# Tuning a minibinder against a Ycf34 family protein

The target is a Ycf34 family protein, or possibly one domain of it. Its binding site combines an exposed strand, a neighbouring helix and nearby loops.

Target sequence: MCICVNCAYVDRCQTYHTVETVHQQPHLSEEPDFEPVHPLINVNLYDHGQGMEWDVVGCESFTEETGRWARLRPGELIPT

Starting 73-residue binder: HMIRWRVRIVDKKGVEVRIFNTKDEAILFIGEKLRPYAGGRLNLYPYKDELIIHVFYRGNYVAEMTLRKLRLN

Modelled complex:
């Protein structure tokens, strides 16, 4: 599961916006304004037959806010 | 001014450079170029106008892919 869904920046982060594009999932925001400056971001890479999956498993800018994605989209399935 | 998005891929085969009109096209191209490395790992280094991607597959560093925003006159 991508740690970005539990990050305070998930709806503002330019890196997660890129992840959304790779996954062909709807963007939380069309104008992300947070750019993690010089952080290392670790990704496990998968191919599940219908597209590539970028599973973010580490991020030096990670700021824990457990459940933030789910609170922004109540009732929706968490995408990864 | 025009905005373009350059992708540069460096691997054992050499260097490939492509320029796209949109960020989405560039990112999707990178995604497709990563398909042979499924099961591997990426290290992402985001900078203001650039995303550097280091690709690891079966414990080896196999490629560097760079996405850069270009502001053309």
């Amino acid at each position: 599961m991508c740690i970005c869904v539990n990050c305070a920046y998930v709806d503002r982060c330019q890196t997660y916006h890129t992840v959304e594009t790779v996954h062909q999932q709807p963007h939380l925001s069309e104008e992300p304004d947070f750019e993690p400056v010089h952080p290392l971001i670790n990704v496990n890479l998968y191919d599940h037959g219908q597209g590539m999956e970028w599973d973010v498993v580490g991020c030096e800018s990670f700021t824990e806010e457990t459940g933030r994605w789910a609170r922004l989209r109540p009732g929706e399935l968490i995408p990864t | 001014h025009m905005i373009r998005w350059r992708v540069r891929i460096v691997d054992k085969k050499g260097v490939e450079v492509r320029i796209f009109n949109t960020k989405d096209e560039a990112i999707l191209f990178i995604g497709e170029k990563l398909r042979p490395y499924a099961g591997g790992r990426l290290n992402l280094y985001p900078y203001k106008d650039e995303l550097i991607i280091h690709v690891f597959y079966r414990g080896n560093y196999v490629a560097e892919m760079t996405l850069r925003k270009l502001r053309l006159n």

Initially, the binder's third strand pairs with the target strand around I41, V43 and L45, while its first helix lies against target T18, T21 and W54. All structures and effects on binding here are computed, not measured. Each design modifies the current lead and is compared with it. Substitutions always refer to the binder.

## 1. R35→V

As a variant of the starting design, R35→V is a predicted weaker binder. The helix arginine forms a salt bridge with target D47 and rests against target M52. Valine reaches only target L45, and the pose shifts. Losing a long, charged side chain probably contributes, and the lead stays unchanged.

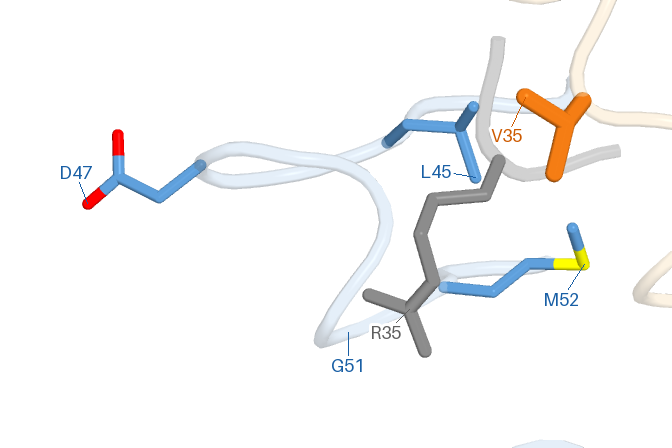
R35→V near target L45, D47 and M52, with the old side chain gray, the new one orange and target residues blue. In every panel, a dashed line is a polar contact in that particular model; the text counts only contacts that most of the models share.

## 2. R41→E and L42→F

This pair is likely a major setback for binding, and no reliable pose emerges. On the binder's strand, R41 only grazes the target, whereas L42 nestles against target V43, L45 and W54. Phenylalanine may crowd that patch, but the charge reversal could also matter.

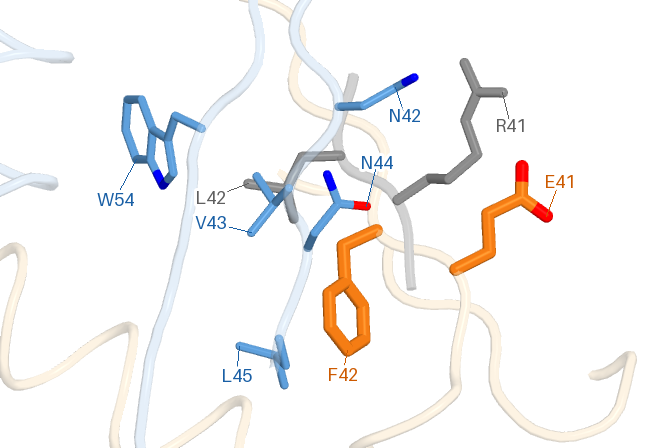
R41→E and L42→F near target N42, V43, L45 and W54.

## 3. L44→A and D49→P

This variant shows sharply reduced predicted binding, with no dependable pose. Binder L44 covers target I41, V43 and W54, which alanine is probably too small to do. Binder D49 has no steady contact, though proline could distort its loop.

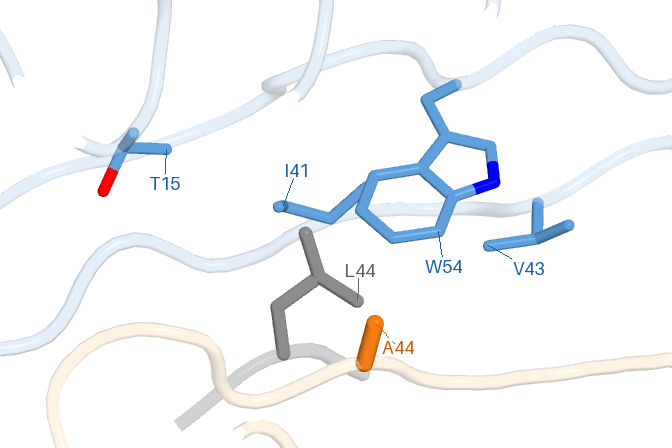
L44→A near target I41, V43 and W54.

## 4. Y47→Q

In the Y47→Q variant, the binder's modelled hold on the target is stronger. At the strand's end, tyrosine leans against target H38, while glutamine hydrogen-bonds to it. A flexible polar group may suit this edge better. This becomes the current lead.

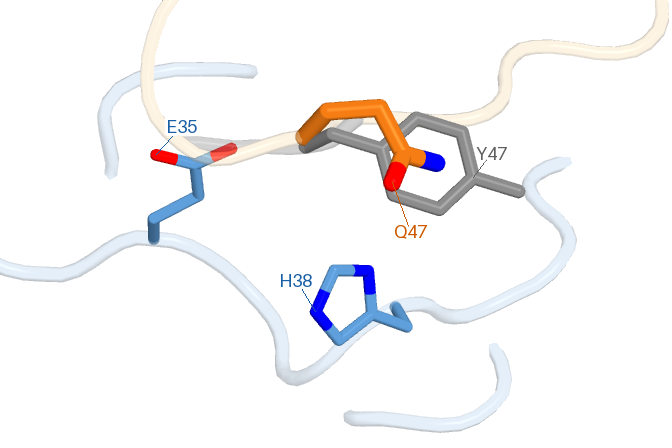
Y47→Q near target E35 and H38.

## 5. D24→E

Against the current lead, D24→E is judged worse in predicted binding. The helix aspartate hydrogen-bonds to target T21. Glutamate still touches that threonine but loses the bond, perhaps because its extra carbon misplaces the carboxylate. D24 stays.

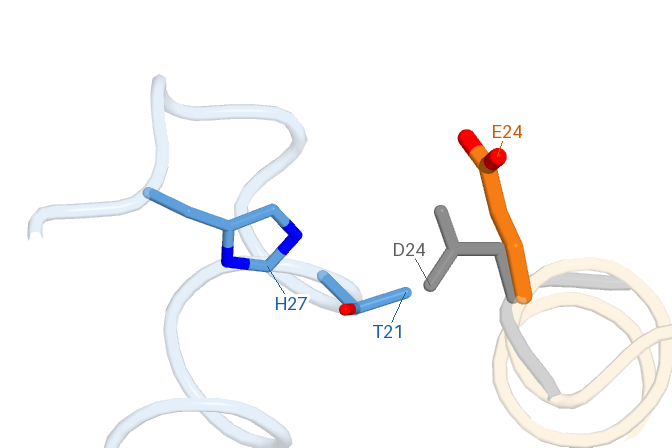
D24→E near target T21 and H27.

## 6. G31→A and L34→Q

Swap in G31→A and L34→Q, and the design ends up a stronger predicted binder. Glycine hardly reaches target M52, while alanine meets target V22 and generally stabilizes helices. Glutamine gives up leucine's packing against target L45 and W54, but binder R35 now reaches that L45. Their separate contributions are unknown, and both enter the current lead.

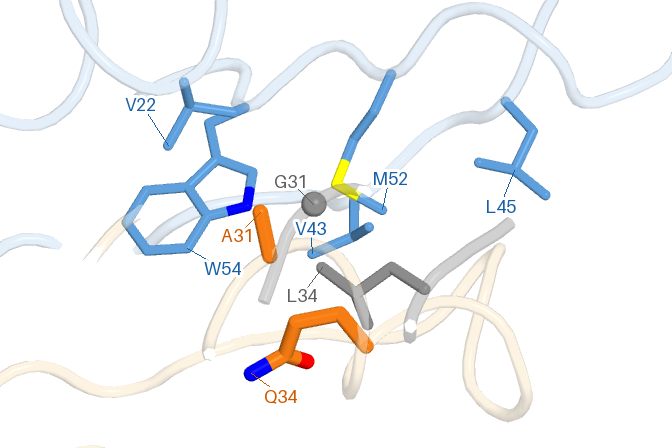
G31→A and L34→Q near target V22, L45, M52 and W54.

## 7. L42→A and N43→D

As a variant of the current lead, this pair is expected to bind far more weakly, and its pose is unresolved. The lead's strand sits in a different register from the start: binder L42 pairs with target I41 and packs against target I41, V43 and W54. Alanine probably underfills that space, while aspartate adds charge where binder N43 touches the target's hydrophobic L40.

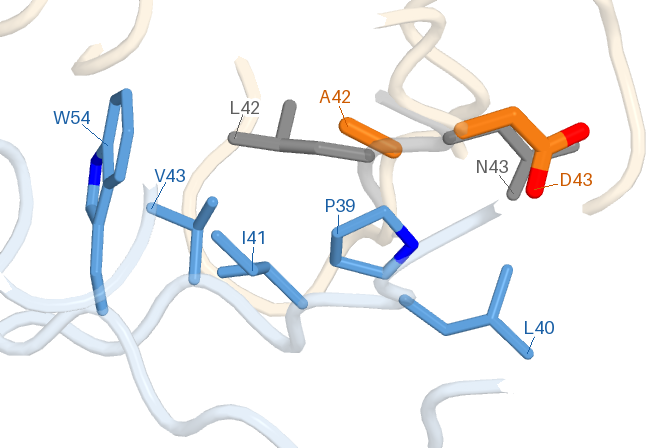
L42→A and N43→D, laid onto the earlier design's pose, near target L40, I41, V43 and W54.

## 8. L28→M and L42→V

These substitutions are likely a large setback for binding. Valine keeps the backbone pairing but no longer reaches target W54, and binder L44 loses its backbone bond to target P39. On the helix, methionine trades target T21 for V22 and Q24. Valine may be too short, though methionine could share the cost.

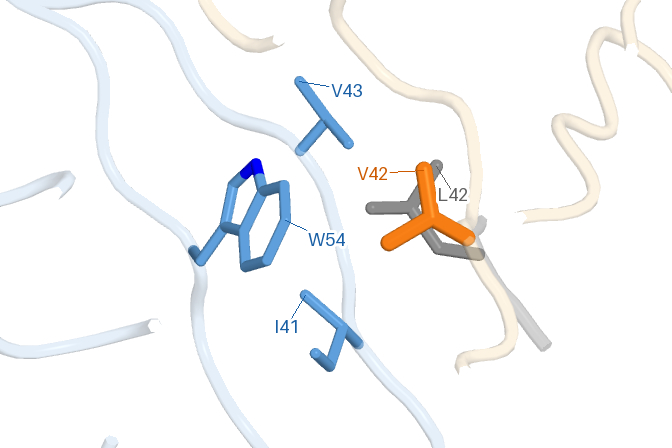
L42→V near target I41, V43 and W54.

## 9. R35→K and L42→W

This variant shows greatly reduced predicted binding and yields no trustworthy pose. Binder R35 now hydrogen-bonds to the backbone of target G49, which the shorter lysine might miss. Tryptophan is probably too bulky for leucine's place beside target W54.

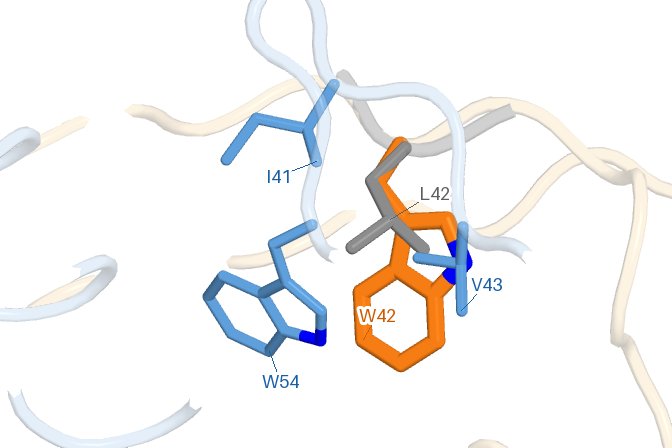
L42→W near target I41, V43 and W54.

## 10. I27→Q and L42→Y

With these substitutions, the binder's computed hold is much weaker, and its placement is uncertain. Glutamine replaces a nonpolar helix contact with target T18 and T21, while tyrosine puts a ring at binder position 42. Both smaller and larger replacements for L42 fare badly, suggesting a close fit, although each comes with another substitution.

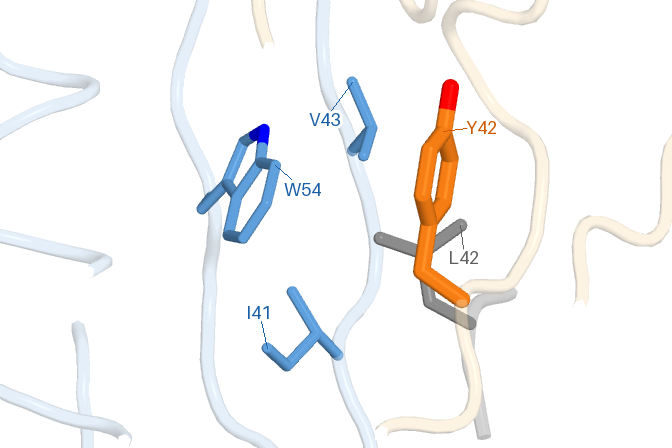
L42→Y near target I41, V43 and W54.

## 11. A38→L

Compared with the current lead, A38→L is judged far worse in predicted binding. Both residues touch target L45 from the loop preceding the binder's strand. The contacts don't explain the drop, though the loop may have little spare room.

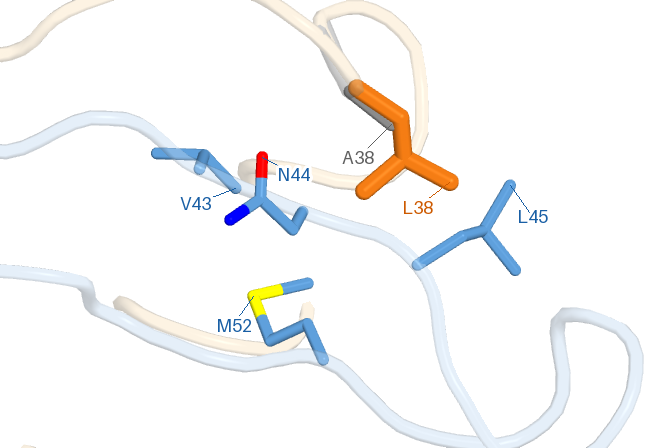
A38→L near target V43, L45 and M52.

## 12. Q47→Y and K48→L

Swap in these two, and predicted binding ends up about level with the current lead. Binder Q47 now only brushes the target, whereas tyrosine rests against target E35. Leucine keeps the binder's backbone bond to that E35 and adds packing on target Q14, D33 and E35, while binder R35 loses target L45. More contact brings no net gain, so neither is kept.

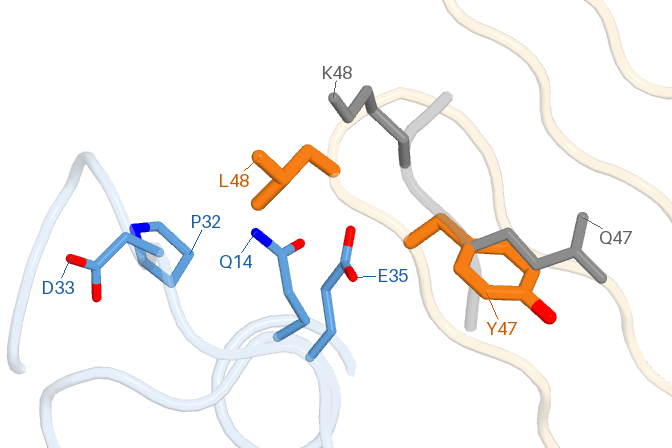
Q47→Y and K48→L near target Q14, D33 and E35.

## 13. A38→F

As a variant of the current lead, A38→F is a much weaker predicted binder. Phenylalanine still meets target L45, but binder R35 loses its contact there. Together with the leucine result, this suggests that bulk suits this loop poorly.

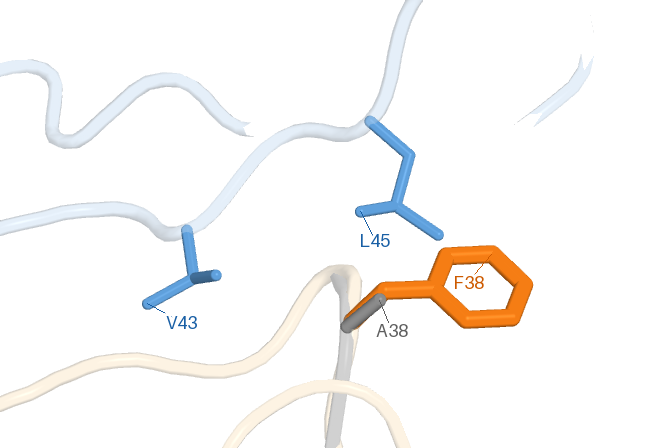
A38→F near target V43 and L45.

## 14. I27→V and P46→Q

This pair is likely an improvement in binding. Valine preserves the helix packing against target T18 and T21. On the strand, proline touches target P36 and P39, while glutamine hydrogen-bonds to target Q14 and lies along target E35 and P36.

Binder K23, D24 and L44 also gain contacts with target H17, H27 and T15, respectively, although binder I30 leaves target W54. The new polar bonds may help, but neither substitution is tested alone. Both join the current lead.

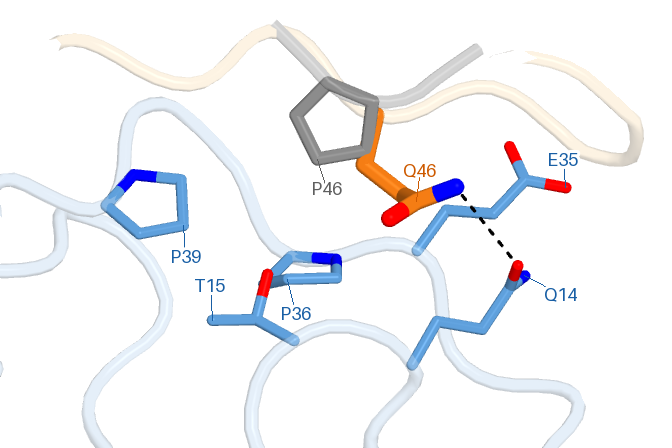
P46→Q near target Q14, E35, P36 and P39.

## 15. D24→E and Q47→R

This variant shows essentially unchanged predicted binding. Glutamate loses aspartate's hydrogen bonds to target T21 and H27, and arginine, like glutamine, only skims target Q14 and E35. Since D24→E alone hurts in design 5, arginine or the newer background may offset it, but the contacts don't show how. The lead stands.

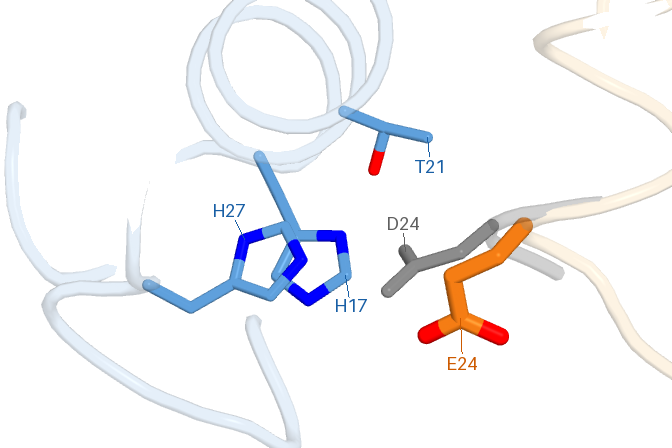
D24→E near target H17, T21 and H27.

## 16. V27→Q

In the V27→Q variant, the binder's modelled hold is far weaker. Glutamine keeps valine's packing and adds hydrogen bonds to target T18 and T21. However, binder D24 loses both its hydrogen bonds, and binder K23 leaves target H17. The longer polar side chain seems to disrupt more than it adds.

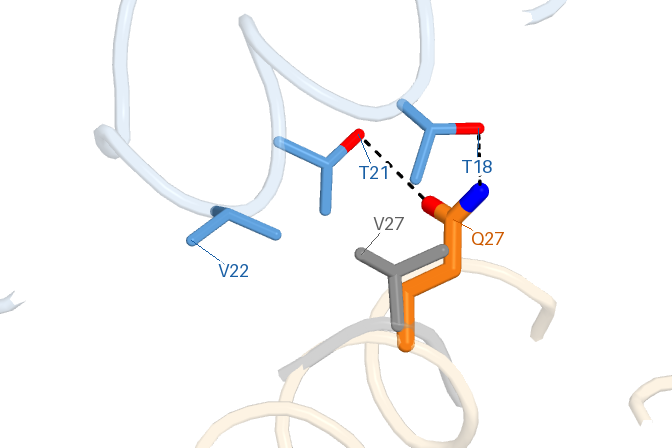
V27→Q near target T18, T21 and V22.

## 17. R41→L

Against the current lead, R41→L is judged about equivalent in predicted binding. Arginine's hydrogen bond to target N42 gives way to packing on target L40 and N42, while binder N43 loses target L40. These changes may cancel out, and R41 stays.

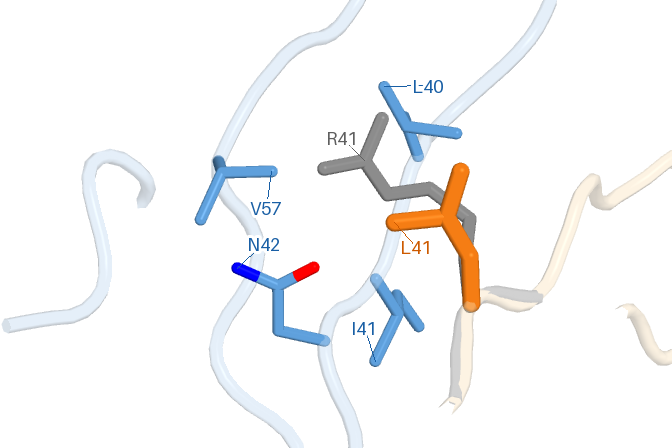
R41→L near target L40, I41 and N42.

## 18. Q46→S and Q47→Y

Swap in this pair, and the design ends up a weaker predicted binder. Serine hydrogen-bonds to target E35 but misses glutamine's other partners, target Q14 and P36. Tyrosine finds no steady contact, and binder K48 loses its backbone bond to target E35. Serine's shorter reach is a plausible cause, though tyrosine may contribute.

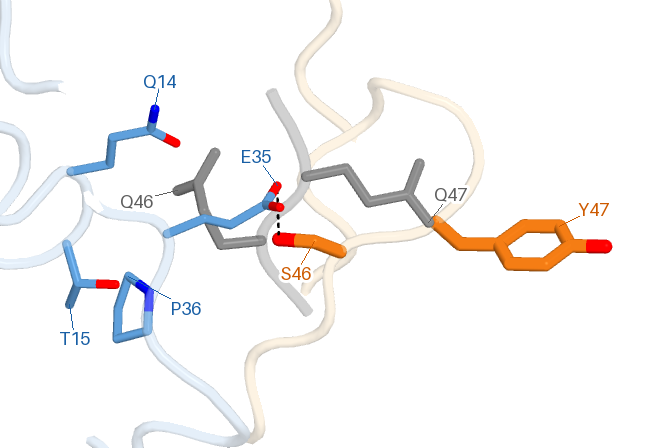
Q46→S and Q47→Y near target Q14, E35 and P36.

## What this target wants

Design 14 is the overall best, carrying I27→V, G31→A, L34→Q, P46→Q and Y47→Q. It has a confidently modelled interface and far better predicted binding than the start.

Final sequence: HMIRWRVRIVDKKGVEVRIFNTKDEAVLFIAEKQRPYAGGRLNLYQQKDELIIHVFYRGNYVAEMTLRKLRLN

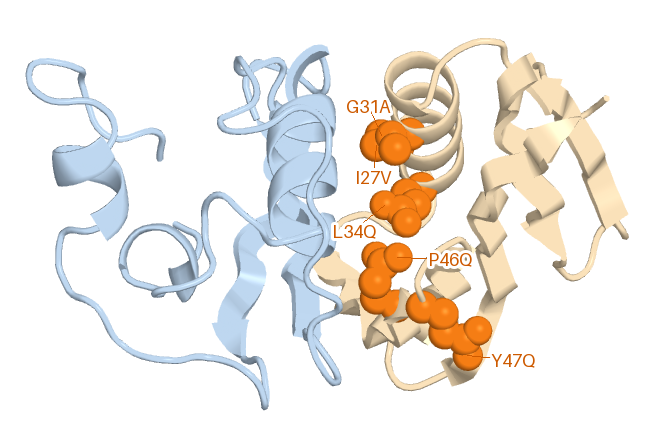
The final complex, with the target pale blue, the binder pale orange and side chains that differ from the start as orange spheres.

The predictions favor a binder strand paired with target P39, I41 and V43. Binder L42 covers target I41, V43 and W54, and binder L44 sits against target T15, P39 and I41. Further along, they favor glutamine at binder position 46, reaching target Q14, while binder positions 41 and 47 appear more tolerant.

On the binder's helix, they favor compact nonpolar residues at 27 and 31, facing target T18, T21 and V22. Around these, binder D24 hydrogen-bonds to target T21 and H27, binder Q34 to target W54, and binder R35 to the backbone of target G49 and Q50.

In the binder, the predictions argue against bulk at 38, glutamine at 27 and valine at 35. With less certainty, since those substitutions come in pairs, they also discourage resizing L42 or shrinking L44.